The problem at this site is to cover an apolar patch while accommodating the arginines and glutamates around it. The target is a winged helix-turn-helix transcriptional regulator from Microbacteriaceae, and the binder is a 76-residue minibinder.

Target: MTDSHPDPAEAIASALARLRGGRGGGAGSGLHAHGHPHPHPHPHESHGHRGRGGGPRGWGGDRAGAPAVVRMLDALALASDPLGVSDIADAIGVDQPRASRLVQQGVDRGWVRREADPNDARRTRIALTGEGSRMIRGVRGERRERLSRALQALTETERDQLASLLTKLADGWSS

Starting binder: SAREILAAFRYILSYLPMMKGSPEVPDFLRLMIKYLKRFAELMKQGPSEDEVYRKIDEFEAEFFEILTRYFRRRRQ

Folding the sequences together gives this model.
């Protein structure tokens, strides 16, 4: 972050996304039907923020509740460099066969492209195309617009307070 | 599983208010009907989890093609 200034709506959106990544953001109060985020219940609620779980979690990773293709494009948009298929799989919580299929779908639809790894020509890396970038920006913008409309019921002071409190909650949640 | 299928439908349906009145709505509705039929047929076959996610990924990719056109048109 170099020149960002505070924007309550953006801060709220970011905090909500972080809380949803903890699985069942609406139930993030700790009143989980199957108990609290303790180590015992292993399968029903994914609670690893990366979704790795030591096993194949590619069958239904539910970070943020977004479709796997959206999670893939978002991971590529956030990365400093193009990612390998295995890096995508890890980032979005799916197994490598599923990540590979998502990549191929993205290639077929013009959202991503494969390119050679400059440090290892036997490996490929996946990069967003201009169309993929536009699509993920559109999805992010719609999400922000929905939040802005919902926030219209609040005063400016209430929005500032909510942004601050949600950020504190998200910071403590992930620690 | 049926739960993941329903989650995919709920996510995609959440875009309908944004798209209301746009020329993409007929394609959106046709997509929903197409995949209701496809998921109904798939579930009769006793599919593996991988087969279910493969179909979900196809459904969502087709939706995002429609959404891509919507955003492109609105961007001018």
């Amino acid at each position: 972050m170099t020149d960002s200034h505070p924007d309550p709506a953006e801060a709220i959106a970011s905090a909500l996304a972080r809380l949803r990544g903890g699985r069942g953001g609406g139930a993030g109060s700790g009143l989980h039907a199957h108990g609290h985020p303790h180590p015992h219940p292993h399968p029903h609620e994914s609670h690893g923020h990366r979704g790795r779980g030591g096993g194949p979690r590619g069958w239904g990773g539910d970070r943020a509740g977004a479709p796997a293709v959206v999670r893939m494009l978002d991971a590529l948009a956030l990365a400093s460099d193009p990612l390998g298929v295995s890096d995508i799989a890890d980032a979005i919580g799916v197994d490598q066969p599923r990540a590979s299929r998502l990549v191929q779908q993205g290639v077929d639809r013009g959202w991503v492209r494969r390119e050679a790894d400059p440090n290892d020509a036997r490996r490929t890396r996946i990069a967003l195309t201009g169309e993929g970038s536009r699509m993920i920006r559109g999805v992010r913008g719609e999400r922000r617009e929905r939040l802005s409309r919902a926030l219209q019921a609040l005063t400016e002071t209430e929005r500032d307070q909510l942004a601050s409190l949600l950020t504190k909650l998200a910071d403590g949640w992930s620690s | 599983s049926a739960r993941e299928i329903l989650a995919a439908f709920r996510y995609i349906l959440s875009y309908l208010p944004m798209m209301k009145g746009s020329p993409e709505v007929p394609d959106f509705l046709r997509l929903m009907i197409k995949y209701l039929k496809r998921f109904a047929e798939l579930m009769k076959q006793g599919p593996s989890e991988d087969e279910v996610y493969r179909k979900i990924d196809e459904f969502e990719a087709e939706f995002f093609e429609i959404l891509t056109r919507y955003f492109r048109r609105r961007r001018q």

All structures and outcomes here are computational predictions, untested by experiment. Mutations are always in the binder.

## Design 1

The mutations are glutamate 60 to phenylalanine, phenylalanine 64 to isoleucine and glutamate 65 to tyrosine, all in helix 3. Glu60 touches target Pro67, Glu65 pairs with target Arg109, and Phe64 covers the target's apolar patch: Pro67, Val69, Val70, Trp111 and Met135.

Set against the running best, the starting design, this variant is a far weaker predicted binder. No reliable pose emerges. Losing a salt bridge while reshaping the apolar contact may be too disruptive.

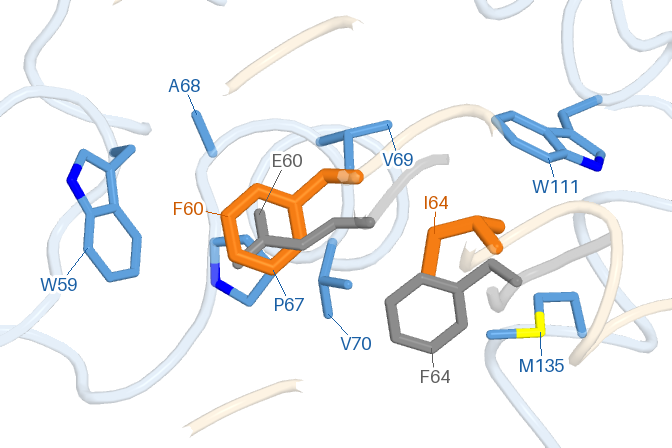
Phenylalanine 64 to isoleucine and glutamate 60 to phenylalanine near target Pro67, Val70 and Trp111, with old side chains gray, new ones orange and target residues blue. These views use one predicted model apiece and draw its polar contacts as dashes; a bond that most other predictions lack is treated as absent in the text.

## Design 2

Here we have tyrosine 15 to glutamine, alanine 61 to proline and glutamate 62 to aspartate. Tyr15, in helix 1, contacts target Glu142; Ala61 rests against target Arg109, which Glu62 only grazes.

Compared with the running best, predicted affinity drops sharply. The binder's placement is uncertain, and proline, which interrupts helical hydrogen bonding, is the natural suspect.

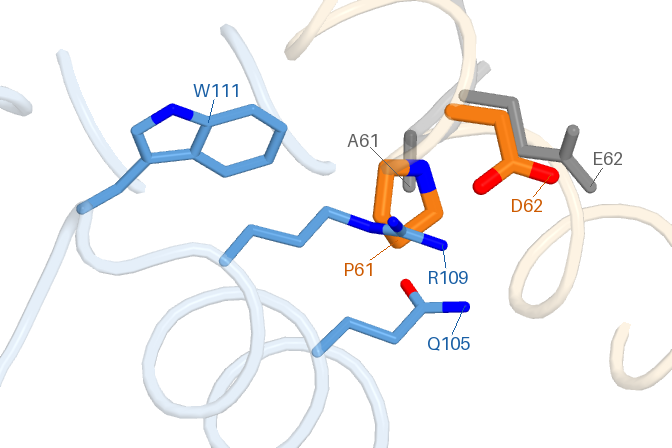
Alanine 61 to proline and glutamate 62 to aspartate, overlaid on the earlier pose near target Gln105, Arg109 and Trp111.

## Design 3

This design combines glutamate 58 to leucine and glutamate 65 to glutamine. Glu58 brushes target Gln105 and Arg109, while Glu65 holds the salt bridge.

The pair makes for a much worse modelled binder, with no dependable pose. Glutamine keeps glutamate's size without its charge, so acidity near target Arg109 probably matters.

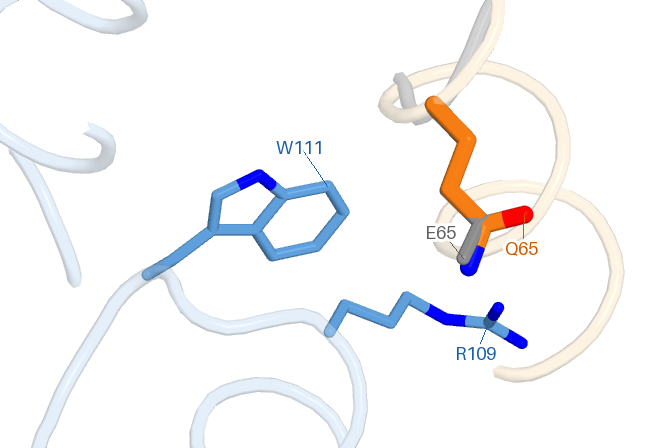
Glutamate 65 to glutamine, overlaid on the earlier pose beside target Arg109 and Trp111.

## Design 4

Next come tyrosine 15 to phenylalanine, phenylalanine 64 to leucine and arginine 72 to isoleucine. The original residues contact target Glu142, the apolar patch and, through a salt bridge, target Glu131, respectively.

With these in place, predicted binding is weaker. Phe15 hardly reaches Glu142, Leu64 misses Pro67, and Ile72 makes no lasting contact. Binder Thr68 also loses target Trp111 and Glu131. Together, these losses seem to outweigh a new hydrogen bond between binder Asp57 and target Gln105.

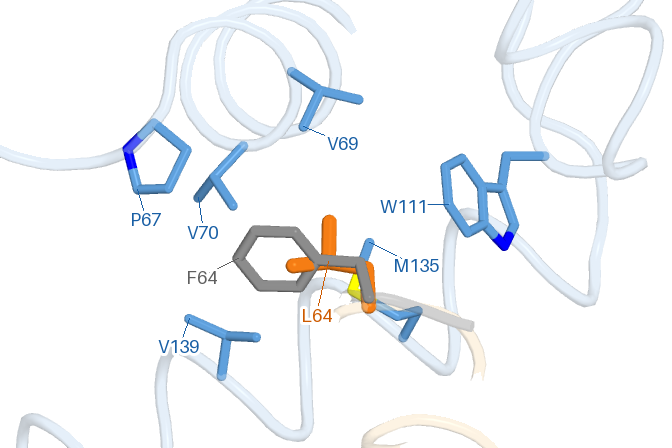
Phenylalanine 64 to leucine among target Val69, Val70, Trp111 and Met135.

## Design 5

The mutations are glutamate 4 to aspartate, phenylalanine 64 to methionine and threonine 68 to serine. Glu4 has no steady target partner, Phe64 covers the patch, and Thr68 hydrogen-bonds to target Trp111 and touches Glu131.

The combination favors predicted binding and becomes the running best. Met64 contacts target Val70, Trp111 and Met135, while Ser68 hydrogen-bonds to target Glu131 and touches Met135. Asp4 remains uninvolved. Flexible methionine beside a smaller neighbor may fit more comfortably, though their contributions cannot be separated.

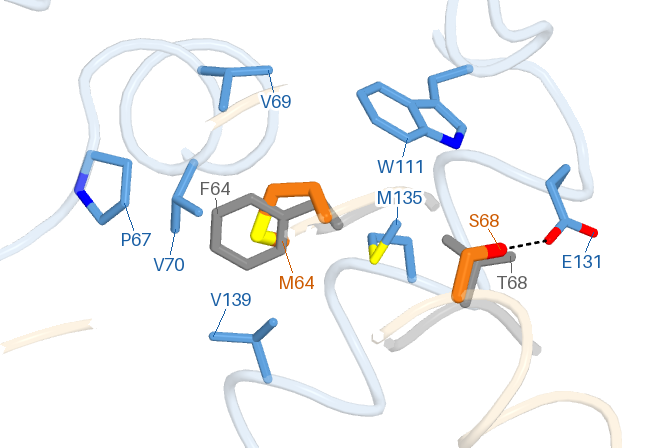
Phenylalanine 64 to methionine and threonine 68 to serine near target Val70, Trp111, Glu131 and Met135.

## Design 6

This one has serine 14 to asparagine, methionine 64 to aspartate and glutamate 65 to arginine. Ser14 hydrogen-bonds to target Arg146, Met64 occupies the patch, and Glu65 pairs with target Arg109.

Against the running best, this is a far weaker predicted binder, without a credible pose. Burying a carboxylate and facing arginine with arginine could each be costly.

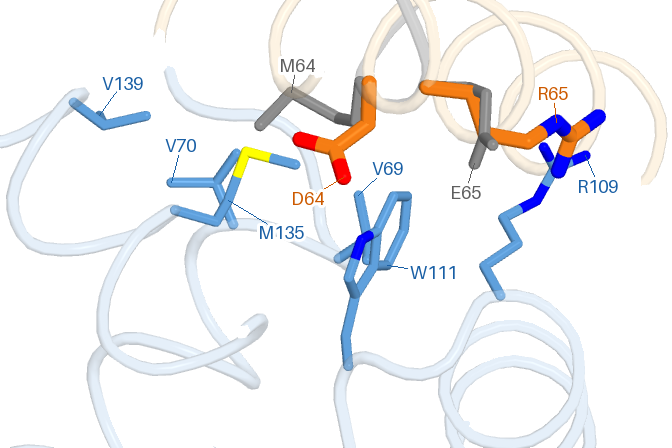
Methionine 64 to aspartate and glutamate 65 to arginine, overlaid on the earlier pose near target Val70, Arg109, Trp111 and Met135.

## Design 7

Tyrosine 11 to phenylalanine comes with alanine 61 to arginine. Tyr11 lies along the target's Gly65, Ala66 and Pro67 loop, and Ala61 meets target Arg109.

The variant shows a large loss of computed affinity and no settled pose. Repulsion from Arg109 is plausible, although the missing tyrosine hydroxyl may contribute.

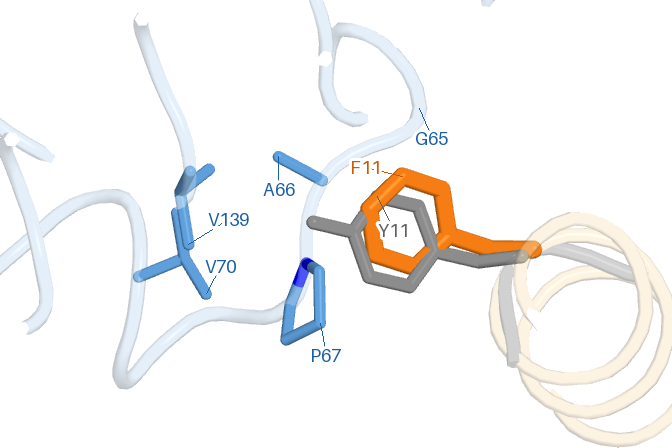
Tyrosine 11 to phenylalanine, overlaid on the earlier pose beside target Gly65, Ala66 and Pro67.

## Design 8

The mutations are tyrosine 11 to asparagine and glutamate 60 to isoleucine. Both original residues touch target Pro67.

They make for a much worse predicted binder, whose position is unresolved. Altering both contacts may leave that target loop poorly supported.

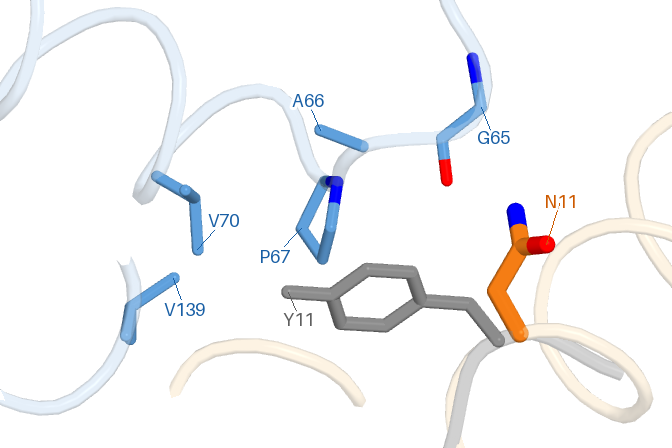
Tyrosine 11 to asparagine, overlaid on the earlier pose beside target Gly65, Ala66 and Pro67.

## Design 9

Now take aspartate 57 to glutamine and phenylalanine 71 to histidine. Asp57 pairs with target Arg98 and touches Leu102; Phe71 lies against target Gly138 and Val139.

With both in place, modelled binding is far weaker. The binder adopts another pose, where neither new residue holds a contact. Presumably a salt bridge and an apolar anchor are lost together.

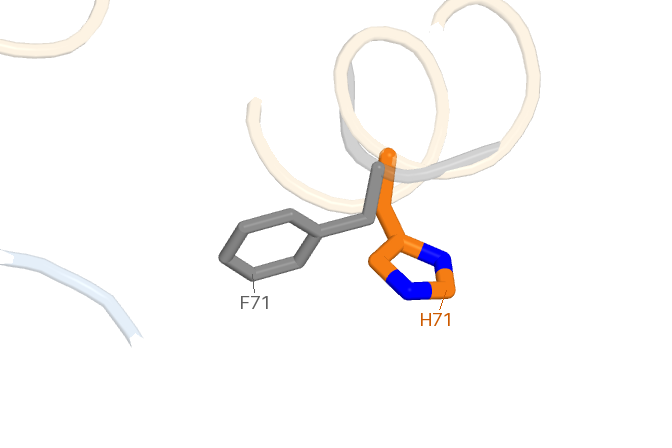
Phenylalanine 71 to histidine, with the old binder overlaid on the new pose and no target residue close enough to draw.

## Design 10

This design pairs tyrosine 11 to leucine with arginine 54 to lysine. Tyr11 contacts the target loop, and Arg54 leans against target Arg101 despite their like charges.

These mutations strongly disfavor predicted binding, although both replacements keep their partners. Elsewhere, binder Ser14 loses a hydrogen bond to target Arg146, and binder Tyr15 loses target Glu142 and Arg146. Helix 1 may sit less well, despite added helix 3 contacts with target Ala68 and Val69.

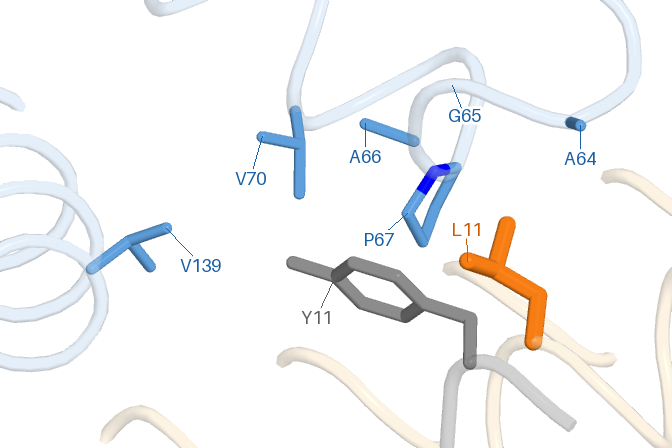
Tyrosine 11 to leucine beside target Gly65, Ala66 and Pro67.

## Design 11

The mutations are tyrosine 53 to asparagine and alanine 61 to phenylalanine. Tyr53 contacts target Arg98, and Ala61 touches only target Arg109.

This variant is a stronger predicted binder and takes over as the running best. Asn53 still meets Arg98, while Phe61 reaches target Val69, Leu102, Gln105, Gly106, Arg109 and Trp111. The ring likely fills a pocket that alanine leaves empty, though neither mutation is tried alone.

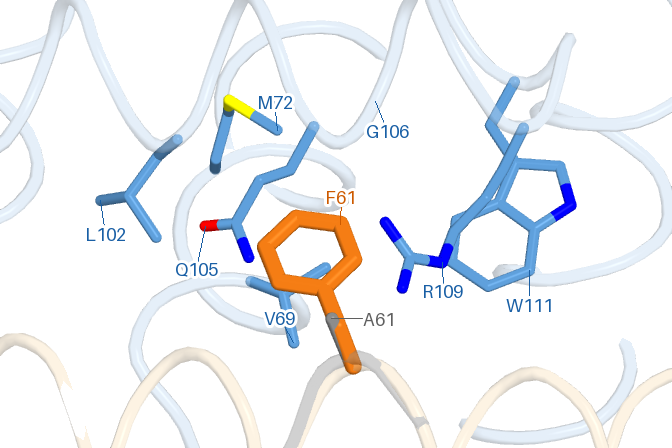
Alanine 61 to phenylalanine among target Val69, Leu102, Gln105, Gly106, Arg109 and Trp111.

## Design 12

Serine 14 to aspartate accompanies phenylalanine 61 to glutamate. Ser14 hydrogen-bonds to target Arg146, and Phe61 fills the pocket.

Relative to the running best, expected affinity falls steeply, and no trustworthy pose remains. Although target arginines lie near both positions, the largely apolar pocket probably tolerates a carboxylate poorly.

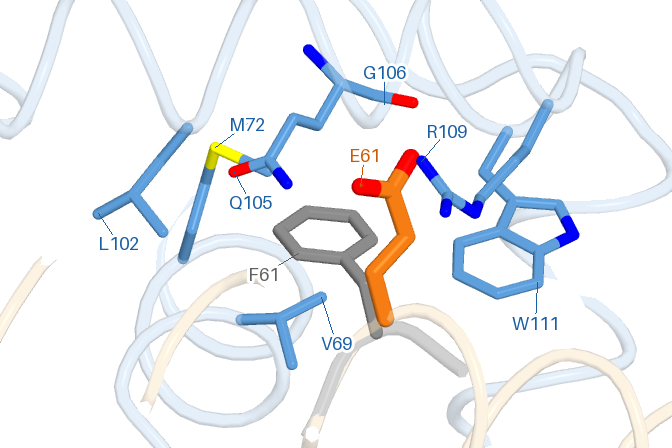
Phenylalanine 61 to glutamate, overlaid on the earlier pose among target Val69, Leu102, Arg109 and Trp111.

## Design 13

Here the mutations are methionine 64 to aspartate and phenylalanine 71 to glutamate. Met64 contacts target Val70, Trp111 and Met135; Phe71 covers target Gly138 and Val139.

The result is a far worse computed binder with no convincing pose. Both charges would probably have to shed water against surfaces offering no compensation.

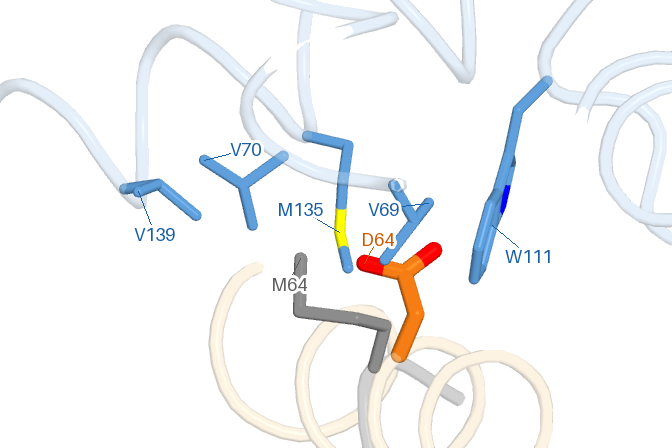
Methionine 64 to aspartate, overlaid on the earlier pose near target Val70, Trp111 and Met135.

## Design 14

This design carries serine 14 to alanine, serine 68 to proline and arginine 75 to phenylalanine. The original residues meet target Arg146, Met135 and Arg134, respectively.

With these in place, predicted binding is much weaker. Phe75 reaches target Gly138, Gly141, Glu142 and Glu145, and binder Arg74 pairs with Glu145. However, Ala14 loses the hydrogen bonding to Arg146, and Pro68, while still touching Met135, may distort helix 3.

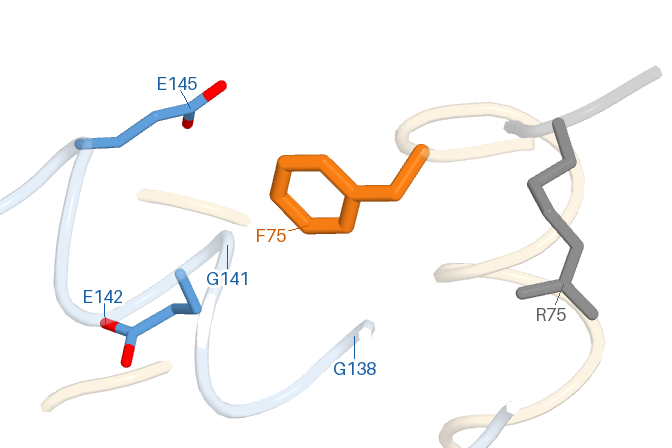
Arginine 75 to phenylalanine, with the old binder overlaid on the new pose near target Gly138, Gly141, Glu142 and Glu145.

## Design 15

The mutations are alanine 7 to serine, glutamate 65 to phenylalanine and phenylalanine 71 to valine. Ala7 has no steady target contact, Glu65 pairs with target Arg109 and touches Trp111, and Phe71 covers target Gly138 and Val139.

Together they strongly disfavor modelled binding. Phe65 touches Arg109 without a salt bridge, and Val71 trades Val139 for target Glu142. Helix 1 also loses contacts with target Arg146 and Glu142. New contacts from binder Leu67 and Arg74 apparently cannot compensate.

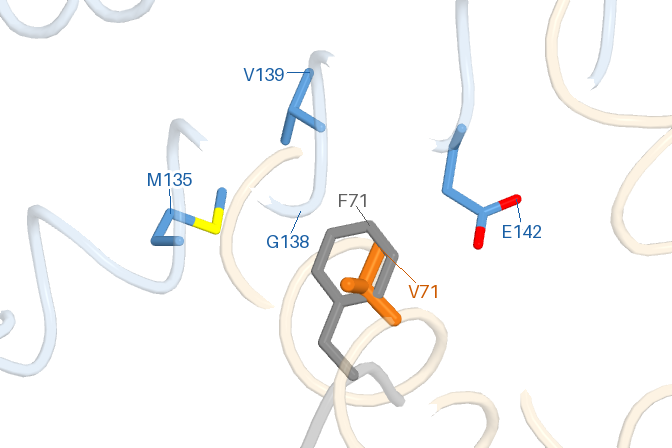
Phenylalanine 71 to valine near target Gly138, Val139 and Glu142.

## What the target wants

The best design overall is Design 11, which also carries the mutations of Design 5 and is predicted to bind far better than the start.

Final binder: SARDILAAFRYILSYLPMMKGSPEVPDFLRLMIKYLKRFAELMKQGPSEDEVNRKIDEFEFEFMEILSRYFRRRRQ

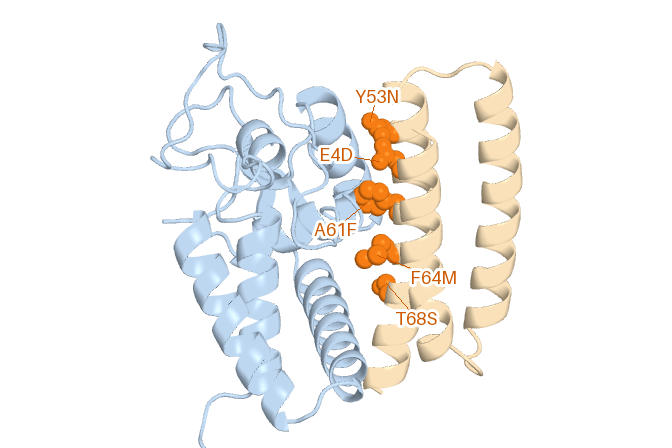
The final complex, with the target pale blue, the binder pale orange and side chains that differ from the start as orange spheres.

The predictions favor an apolar stripe along helix 3: phenylalanine at 61 in the pocket by target Leu102 and Trp111, methionine at 64 with a small serine at 68 against target Met135, and phenylalanine at 71 over target Gly138 and Val139.

Around that stripe, they favor keeping the salt bridges from binder Asp57, Glu65 and Arg72 to target Arg98, Arg109 and Glu131, respectively. On helix 1, they favor Tyr11 against the target's Pro67 loop, Ser14 hydrogen-bonding to target Arg146, and Tyr15 on target Glu142.

The predictions argue against charges at 61, 64 or 71, prolines within helix 3, and removing the acid at 65. Because every design changes several residues, each single-position preference remains an inference.